# Mutations in a nanobody against a Nocardia PIN domain protein

The starting design was a nanobody that sat against a largely helical face of its target, a PIN domain-containing protein from Nocardia. All structures and binding effects described here were predicted by a model, and none is an experimental finding.

Target sequence: MILYLDASAIVTETTGRPPARALSAYMKRNLSARLATSVIGFVESVRGCADYGDYPGLMRDLDNRYAKIPVTDRICDLATYLPRRMKSADAIHLASAMQLERELLALVTYDDQMADVAHQLGLPVAMPGKE

Starting design: QVQLQESGGGLVQPGGSLRLSCAASGSIVSFNDMGWYRQAPGKQRELVAAILRSGLTLYADSVKGRFTISRDNAKNTVYLQMNSLKPEDTAVYYCTAFRVFTGSEYWGQGTQVTVSS

Predicted complex (target, then binder):
Amino acid sequence: MILYLDASAIVTETTGRPPARALSAYMKRNLSARLATSVIGFVESVRGCADYGDYPGLMRDLDNRYAKIPVTDRICDLATYLPRRMKSADAIHLASAMQLERELLALVTYDDQMADVAHQLGLPVAMPGKE
Amino acid sequence: QVQLQESGGGLVQPGGSLRLSCAASGSIVSFNDMGWYRQAPGKQRELVAAILRSGLTLYADSVKGRFTISRDNAKNTVYLQMNSLKPEDTAVYYCTAFRVFTGSEYWGQGTQVTVSS
């Protein structure tokens, strides 16, 4: 089983900002799950965390904890078929998570639009501490 | 080292139908998705349809309602049923397979589809 975290979830967990406590509890309940994200999620997370502090070595720490899904032509092609209201980075995340299917325990995100589209596609979504 | 072999292409009149088949040398459940690309002369290739292991399908807008992708895991075969064919569907159609964590794409040799009055 795999938890796919987008950048919004990774930044929340890394910086400890709300709702990080609920996110940490959720992840502890699912310690047997592997973590995954897109290669774009690594970039987004490092840039996003910089708004909140100094995180030396974050890229290496993420590489140790997360399986990294490459952004290929296939992922990009699939992303273009997702609803146009999605931002491009969000579409890449969703296209990547879709490929995990039954191995996907949840797509963990705090982006409402990504969550809405994921629900429409029948993907399991988690937004721990939101709602 | 998976080999993909397309069949079922040919010449058809507008409004006609064709069924493309793609036989894999190995188990197709080992791929996250399989699909069909097409490329007309002088044009960029286009992902036409994809089918995931679960049976979830995605289609280009240009073929929705006319084309149906399906899979038979026991036969290691993927199909593209093409109905209501139009001249703009004329292209070489390639079967493809994809693994998400490696990003590996596998391609067949292609089969020609020609829609002509």

CDR3 lay across target Ile69, Ile75 and Leu100, CDR1 reached target Arg74 and Gln99, and CDR2 met target Glu101. The framework covered target Asp77, Leu78 and Tyr81. Numbering is sequential along each chain rather than by an antibody scheme, and all mutations were in the binder.

Design 1. Asn32Tyr/Val100Gln replaced an asparagine hydrogen-bonded to the backbone of target Gln99 and a valine resting on target Ile69 and Gln99. Had it been adopted, the target would have been held far more weakly, by prediction. No reliable pose emerged, so neither mutation could be singled out.

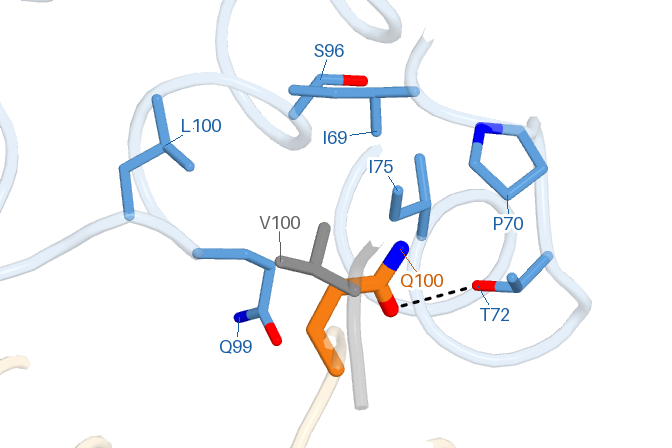
Val100Gln beside target Ile69, Gln99 and Leu100, with the old side chain gray, the new one orange and target residues blue. Throughout, dashed lines are the polar contacts of just the one model drawn; the text goes by what most predictions agree on, which may be fewer bonds.

Design 2. Arg53Met/Phe101Leu changed an arginine salt-bridged to target Glu101 and a phenylalanine lying against target Ile2, Ala36, Ala67, Ile69 and Leu100. Our model suggested that the pair hindered recognition. Met53 kept only the backbone hydrogen bond, and Leu101 reached only target Ile69 and Leu100. The lost charge, the reduced packing or both may have been responsible.

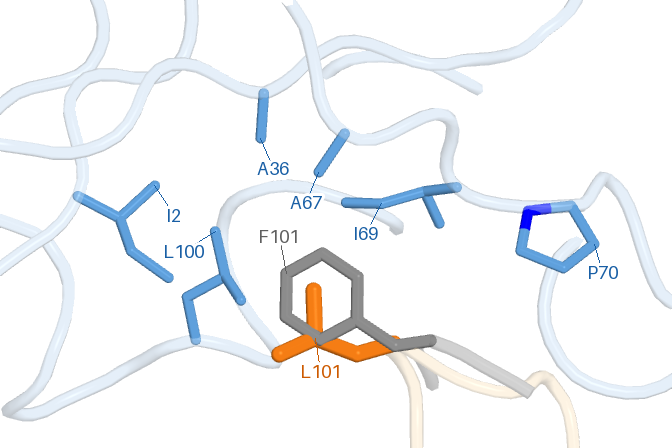
Phe101Leu among target Ile2, Ala36, Ala67, Ile69 and Leu100.

Design 3. Leu52Met/Phe101Arg altered a leucine touching target Met98 and Glu101, along with the same phenylalanine. Binding was expected to fall sharply relative to the running best. The binder could not be placed with confidence, plausibly because arginine brought a charge to a nonpolar patch, although its effect was not isolated.

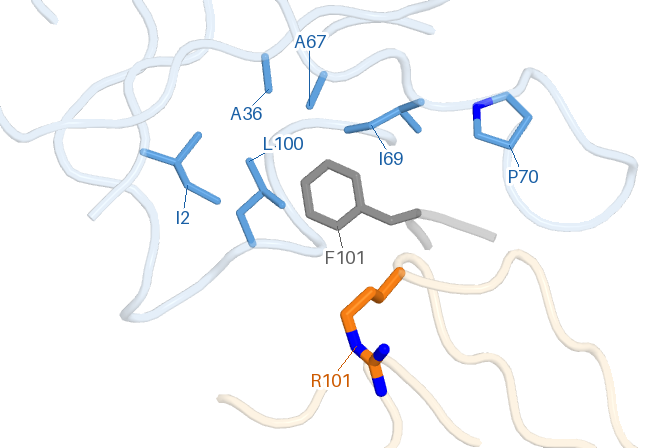
Phe101Arg, laid onto the earlier pose, near target Ile2, Ile69 and Leu100.

Design 4. Phe98Tyr added a hydroxyl to a ring that contacted target Thr72, Arg74, Ile75 and Gln99. It improved predicted binding and became the running best. Tyr98 kept that packing and hydrogen-bonded to target Thr72, while binder Arg53 gained a salt bridge to target Glu103. The hydroxyl probably suited the polar rim of the site.

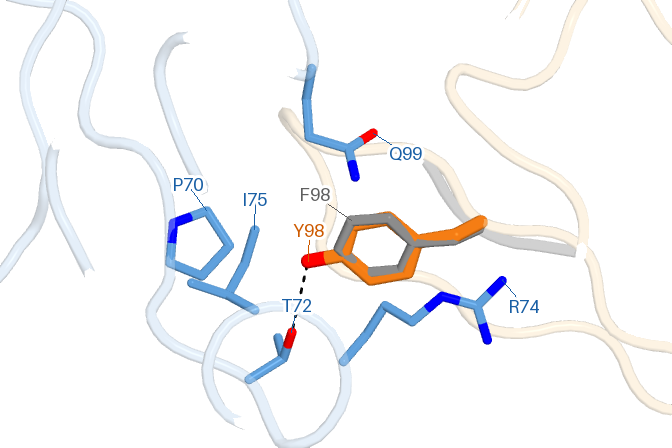
Phe98Tyr with target Thr72, Arg74, Ile75 and Gln99.

Design 5. Asp33Ser/Leu58Phe was built from the running best, in which Asp33 formed a salt bridge with target Arg74 and a hydrogen bond with target Gln99, and Leu58 only grazed target Leu78, Tyr81 and Met98. It was the stronger predicted binder, and both mutations were carried forward. Ser33 hydrogen-bonded to target Arg74 and Gln99, and Phe58 settled against target Leu78 and Met98. Added nonpolar contact may have helped, but the two contributions were not separated.

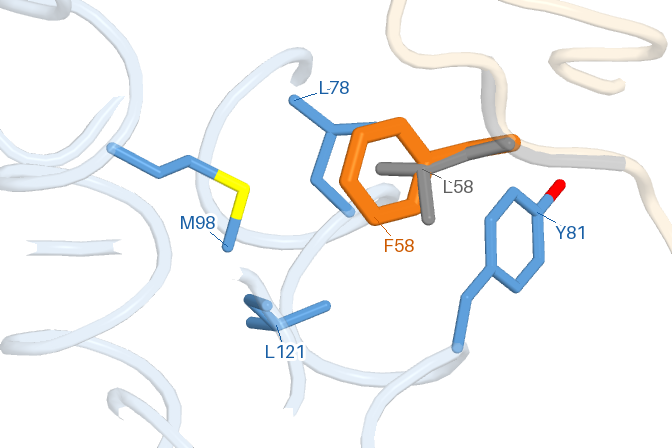
Leu58Phe facing target Leu78, Tyr81 and Met98.

Design 6. Asn32Asp/Val100Ala changed the asparagine bonded to the backbone of target Gln99 and the valine on target Ile69 and Gln99. With this pair, the target was predicted to be held more weakly. Both new residues still touched target Gln99, but the hydrogen bond and the contact with target Ile69 disappeared. Aspartate cannot donate that bond and alanine has less reach, so either could explain the decline.

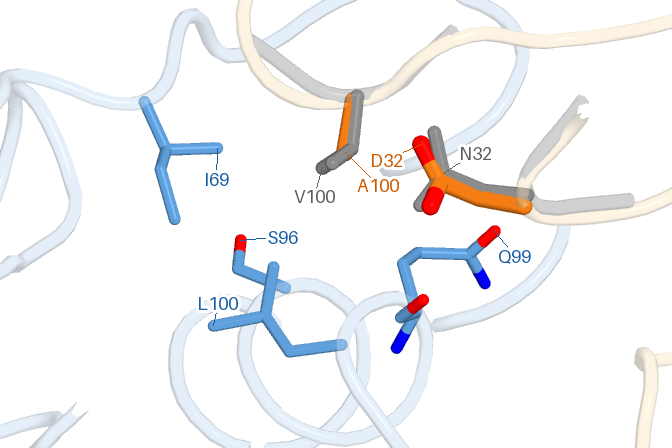
Val100Ala and Asn32Asp near target Ile69, Gln99 and Leu100.

Design 7. Met34Asp/Ser54Asn replaced a methionine at the fringe of target Arg74 and a serine hydrogen-bonded to target Glu101. The model suggested that recognition was greatly hindered. Asp34 remained marginal, Asn54 touched target Glu101 without bonding, and binder Arg53 lost its salt bridge to that glutamate. Position 34 usually points into the nanobody core, so a charge there may also have disturbed the fold.

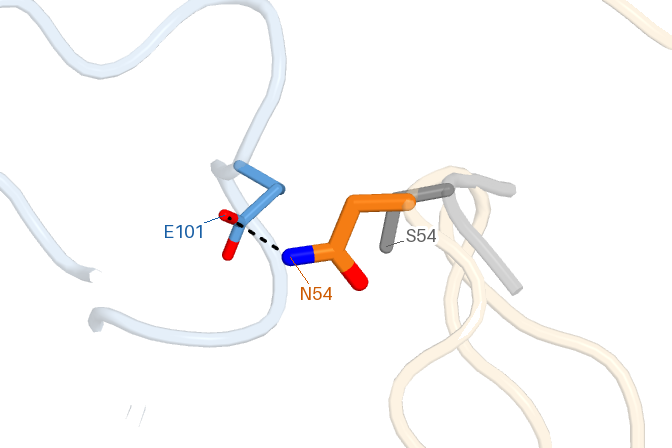
Ser54Asn next to target Glu101.

Design 8. Gly35Tyr/Arg53Leu altered a glycine that scarcely met target Arg74 and the arginine paired with target Glu101 and Glu103. Binding was expected to drop far below that of the running best. Leu53 merely rested on target Glu101, and Tyr35 pressed against target Arg74, which lost its hydrogen bonds to binder Ser33 and Thr96. Crowding and lost charge pairing were both plausible causes.

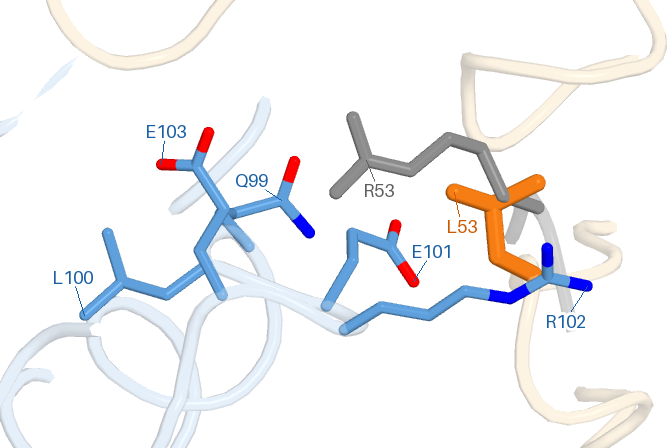
Arg53Leu alongside target Glu101, Arg102 and Glu103.

Design 9. Ala97Gly/Glu105Val changed an alanine in slight contact with target Arg74 and a glutamate salt-bridged to it. The pair greatly worsened modelled binding. Neither new residue held a stable contact, and the binder shifted. Removing the acid may have loosened an anchor, and glycine may have made CDR3 more flexible.

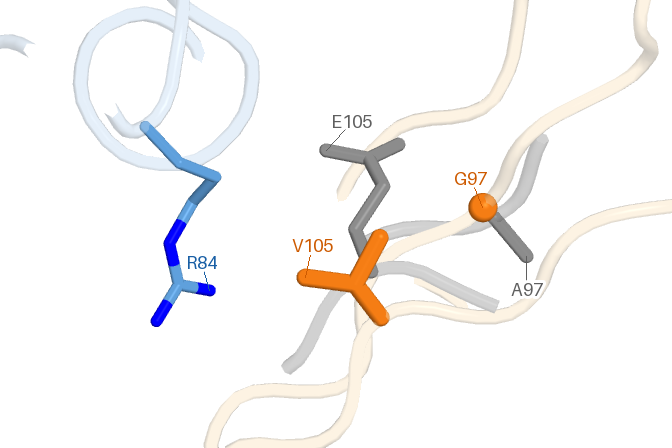
Glu105Val and Ala97Gly with target Arg84, the earlier binder laid onto the variant's pose.

Design 10. Thr96Glu replaced a threonine hydrogen-bonded to target Arg74. The variant was computed to be the weaker binder. Glu96 formed a salt bridge with that arginine, but binder Leu47, Ala60 and Glu105 lost packing against target Leu78, Tyr81 and Arg74, respectively. The longer side chain seemed to disturb its surroundings more than the new bridge could repay.

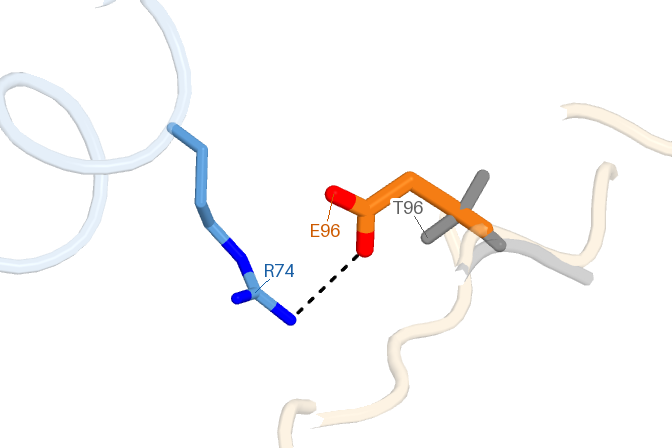
Thr96Glu beside target Arg74.

Design 11. Tyr98Met/Gly103Leu exchanged the tyrosine bonded to target Thr72 and a glycine that skimmed target Pro70 and Thr72. Adopting it was predicted to leave the target far more weakly held. There was no dependable pose to interpret, though loss of the ring or added bulk in the loop could have been the cause.

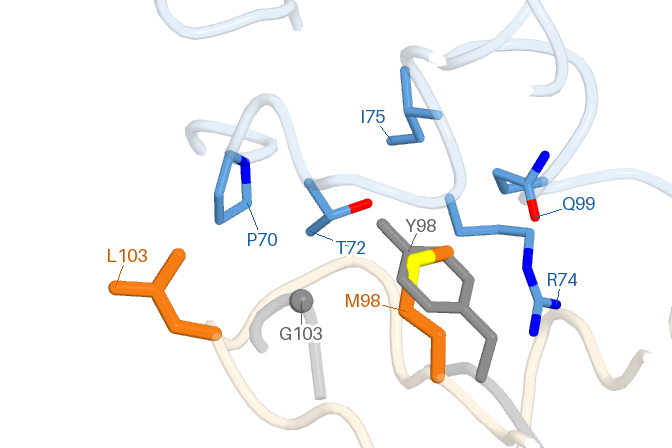
Tyr98Met and Gly103Leu near target Pro70, Thr72 and Arg74.

Design 12. Leu56Lys/Phe101Met changed a leucine just reaching target Leu121 and the phenylalanine on the nonpolar patch around target Ile69. Our model suggested enhanced recognition, and this became the running best. Lys56 stayed peripheral, while Met101 contacted target Ile2, Ile69 and Leu100. Binder Val100 traded target Ile69 for target Ser96 and Leu100, and binder Leu52 left target Met98. A flexible methionine may have let CDR3 resettle, but the contacts did not clearly explain the gain or assign it to either mutation.

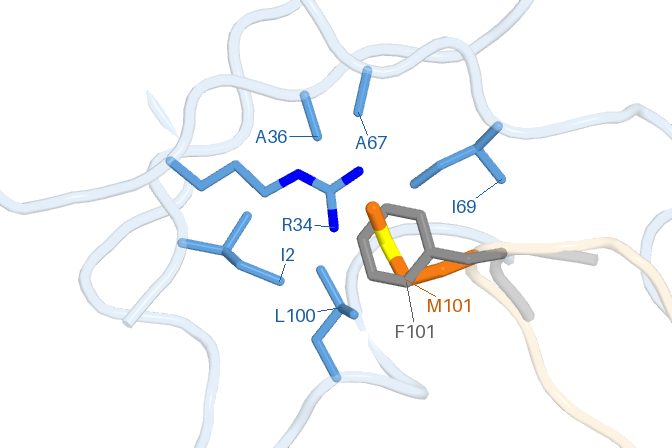
Phe101Met among target Ile2, Ile69 and Leu100.

Design 13. Phe58Ile/Tyr98Lys replaced the ring on target Leu78 and Met98 and the ring on target Arg74, Ile75 and Gln99. Binding was expected to decrease steeply. Ile58 kept the same partners, but the binder took a different pose, with Lys98 hydrogen-bonded to the backbone of target Thr80. Lysine may have been poorly accommodated beside the positive charge of target Arg74.

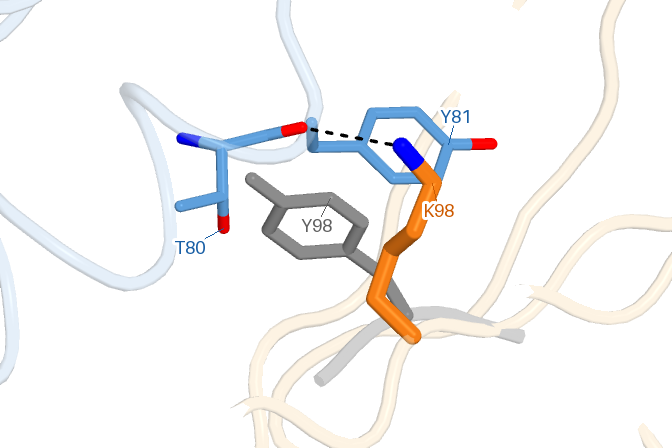
Tyr98Lys with target Thr80 and Tyr81, the earlier binder laid onto the variant's pose.

Design 14. Ser54Arg changed the serine whose side chain and backbone hydrogen-bonded to target Glu101. It left predicted binding about the same and was not kept. Arg54 retained the backbone bond and lay against target Glu101 and Arg102. The extra packing may have been offset by the lost side-chain bond and the nearby like charge.

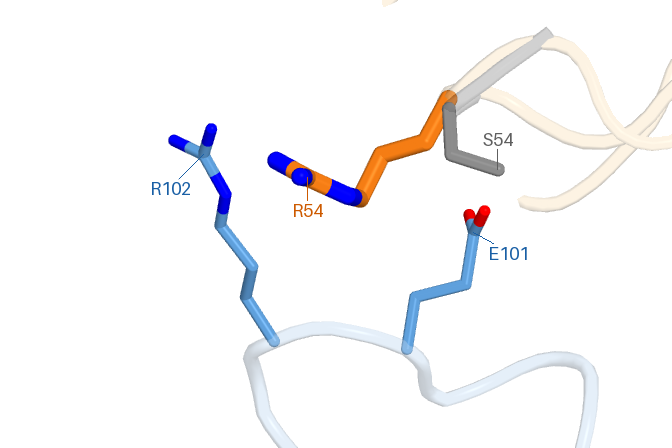
Ser54Arg beside target Glu101 and Arg102.

Design 15. Ala50Asn/Tyr98Lys altered an alanine lightly touching target Arg74 and Leu78, and the tyrosine bonded to target Thr72. Against the running best, it was much the weaker predicted binder. Its pose was uncertain. Lys98, shared with design 13, was a likely cause but was never tested alone.

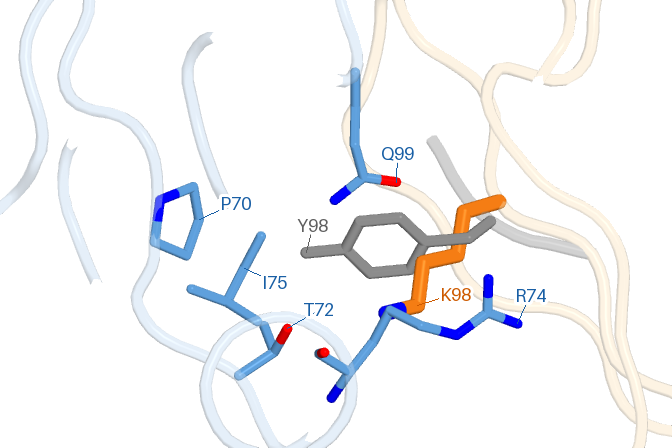
Tyr98Lys, laid onto the earlier pose, near target Thr72, Arg74 and Ile75.

Design 16. Ala97Ser/Glu105Asp changed the alanine bordering target Arg74 and the glutamate that lay along that arginine and paired with its charge. Had it been adopted, the modelled hold on the target would have been far weaker. Ser97 remained marginal, Asp105 kept the salt bridge without the packing, and binder Tyr98 lost contact with target Gln99. Side-chain length may have mattered, though these modest changes did not fully explain so large a drop.

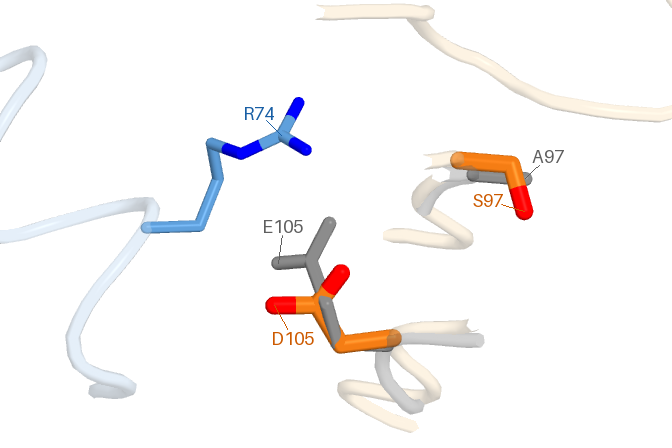
Glu105Asp and Ala97Ser around target Arg74.

Design 17. Met34Asp/Tyr98Asp replaced the methionine near target Arg74 and the tyrosine spanning target Thr72, Arg74, Ile75 and Gln99. The model suggested severely hindered recognition. Asp34 hardly engaged the target, and Asp98 formed a salt bridge with target Arg74 but gave up the ring's other partners. That loss, a charge in the binder's core, or both probably outweighed the new bridge.

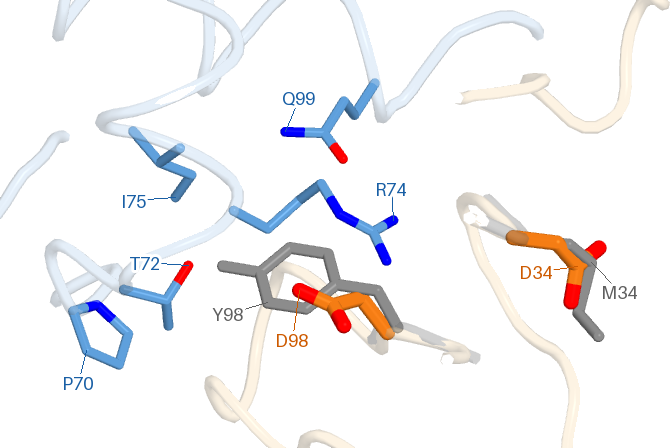
Tyr98Asp and Met34Asp with target Thr72, Arg74, Ile75 and Gln99.

The overall best was design 12, carrying Asp33Ser/Leu56Lys/Leu58Phe/Phe98Tyr/Phe101Met. It was predicted to bind far better than the starting design, and its interface was modelled with confidence.

Final design: QVQLQESGGGLVQPGGSLRLSCAASGSIVSFNSMGWYRQAPGKQRELVAAILRSGKTFYADSVKGRFTISRDNAKNTVYLQMNSLKPEDTAVYYCTAYRVMTGSEYWGQGTQVTVSS

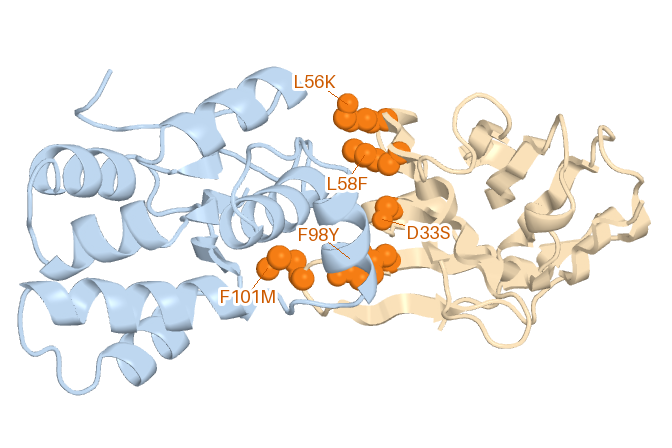
The final complex, with the target pale blue, the binder pale orange and side chains that differ from the start as orange spheres.

The predictions favored an aromatic ring at binder position 98, preferably tyrosine, whose hydroxyl reached target Thr72 in the only gain traced to a single mutation. Around target Arg74, they favored small hydrogen-bonding residues at binder positions 33 and 96 and glutamate at 105. The target's nonpolar patches were best served by binder Phe58, Val100 and Met101. Binder Asn32 bonded to target Gln99, and binder Arg53 and Ser54 met the target's acidic loop, although arginine was tolerated at 54. Binder Tyr37 and Leu47 supplied framework contacts but were never varied.

The predictions disfavored glutamate at binder position 96. On the less certain evidence of paired mutations, they also disfavored a charge at 34, 98 or 101, bulk at 35 or 103, and replacing Asn32, Arg53, Ala97, Val100 or Glu105. New salt bridges to target Arg74 did not improve predicted binding in designs that lost packing elsewhere.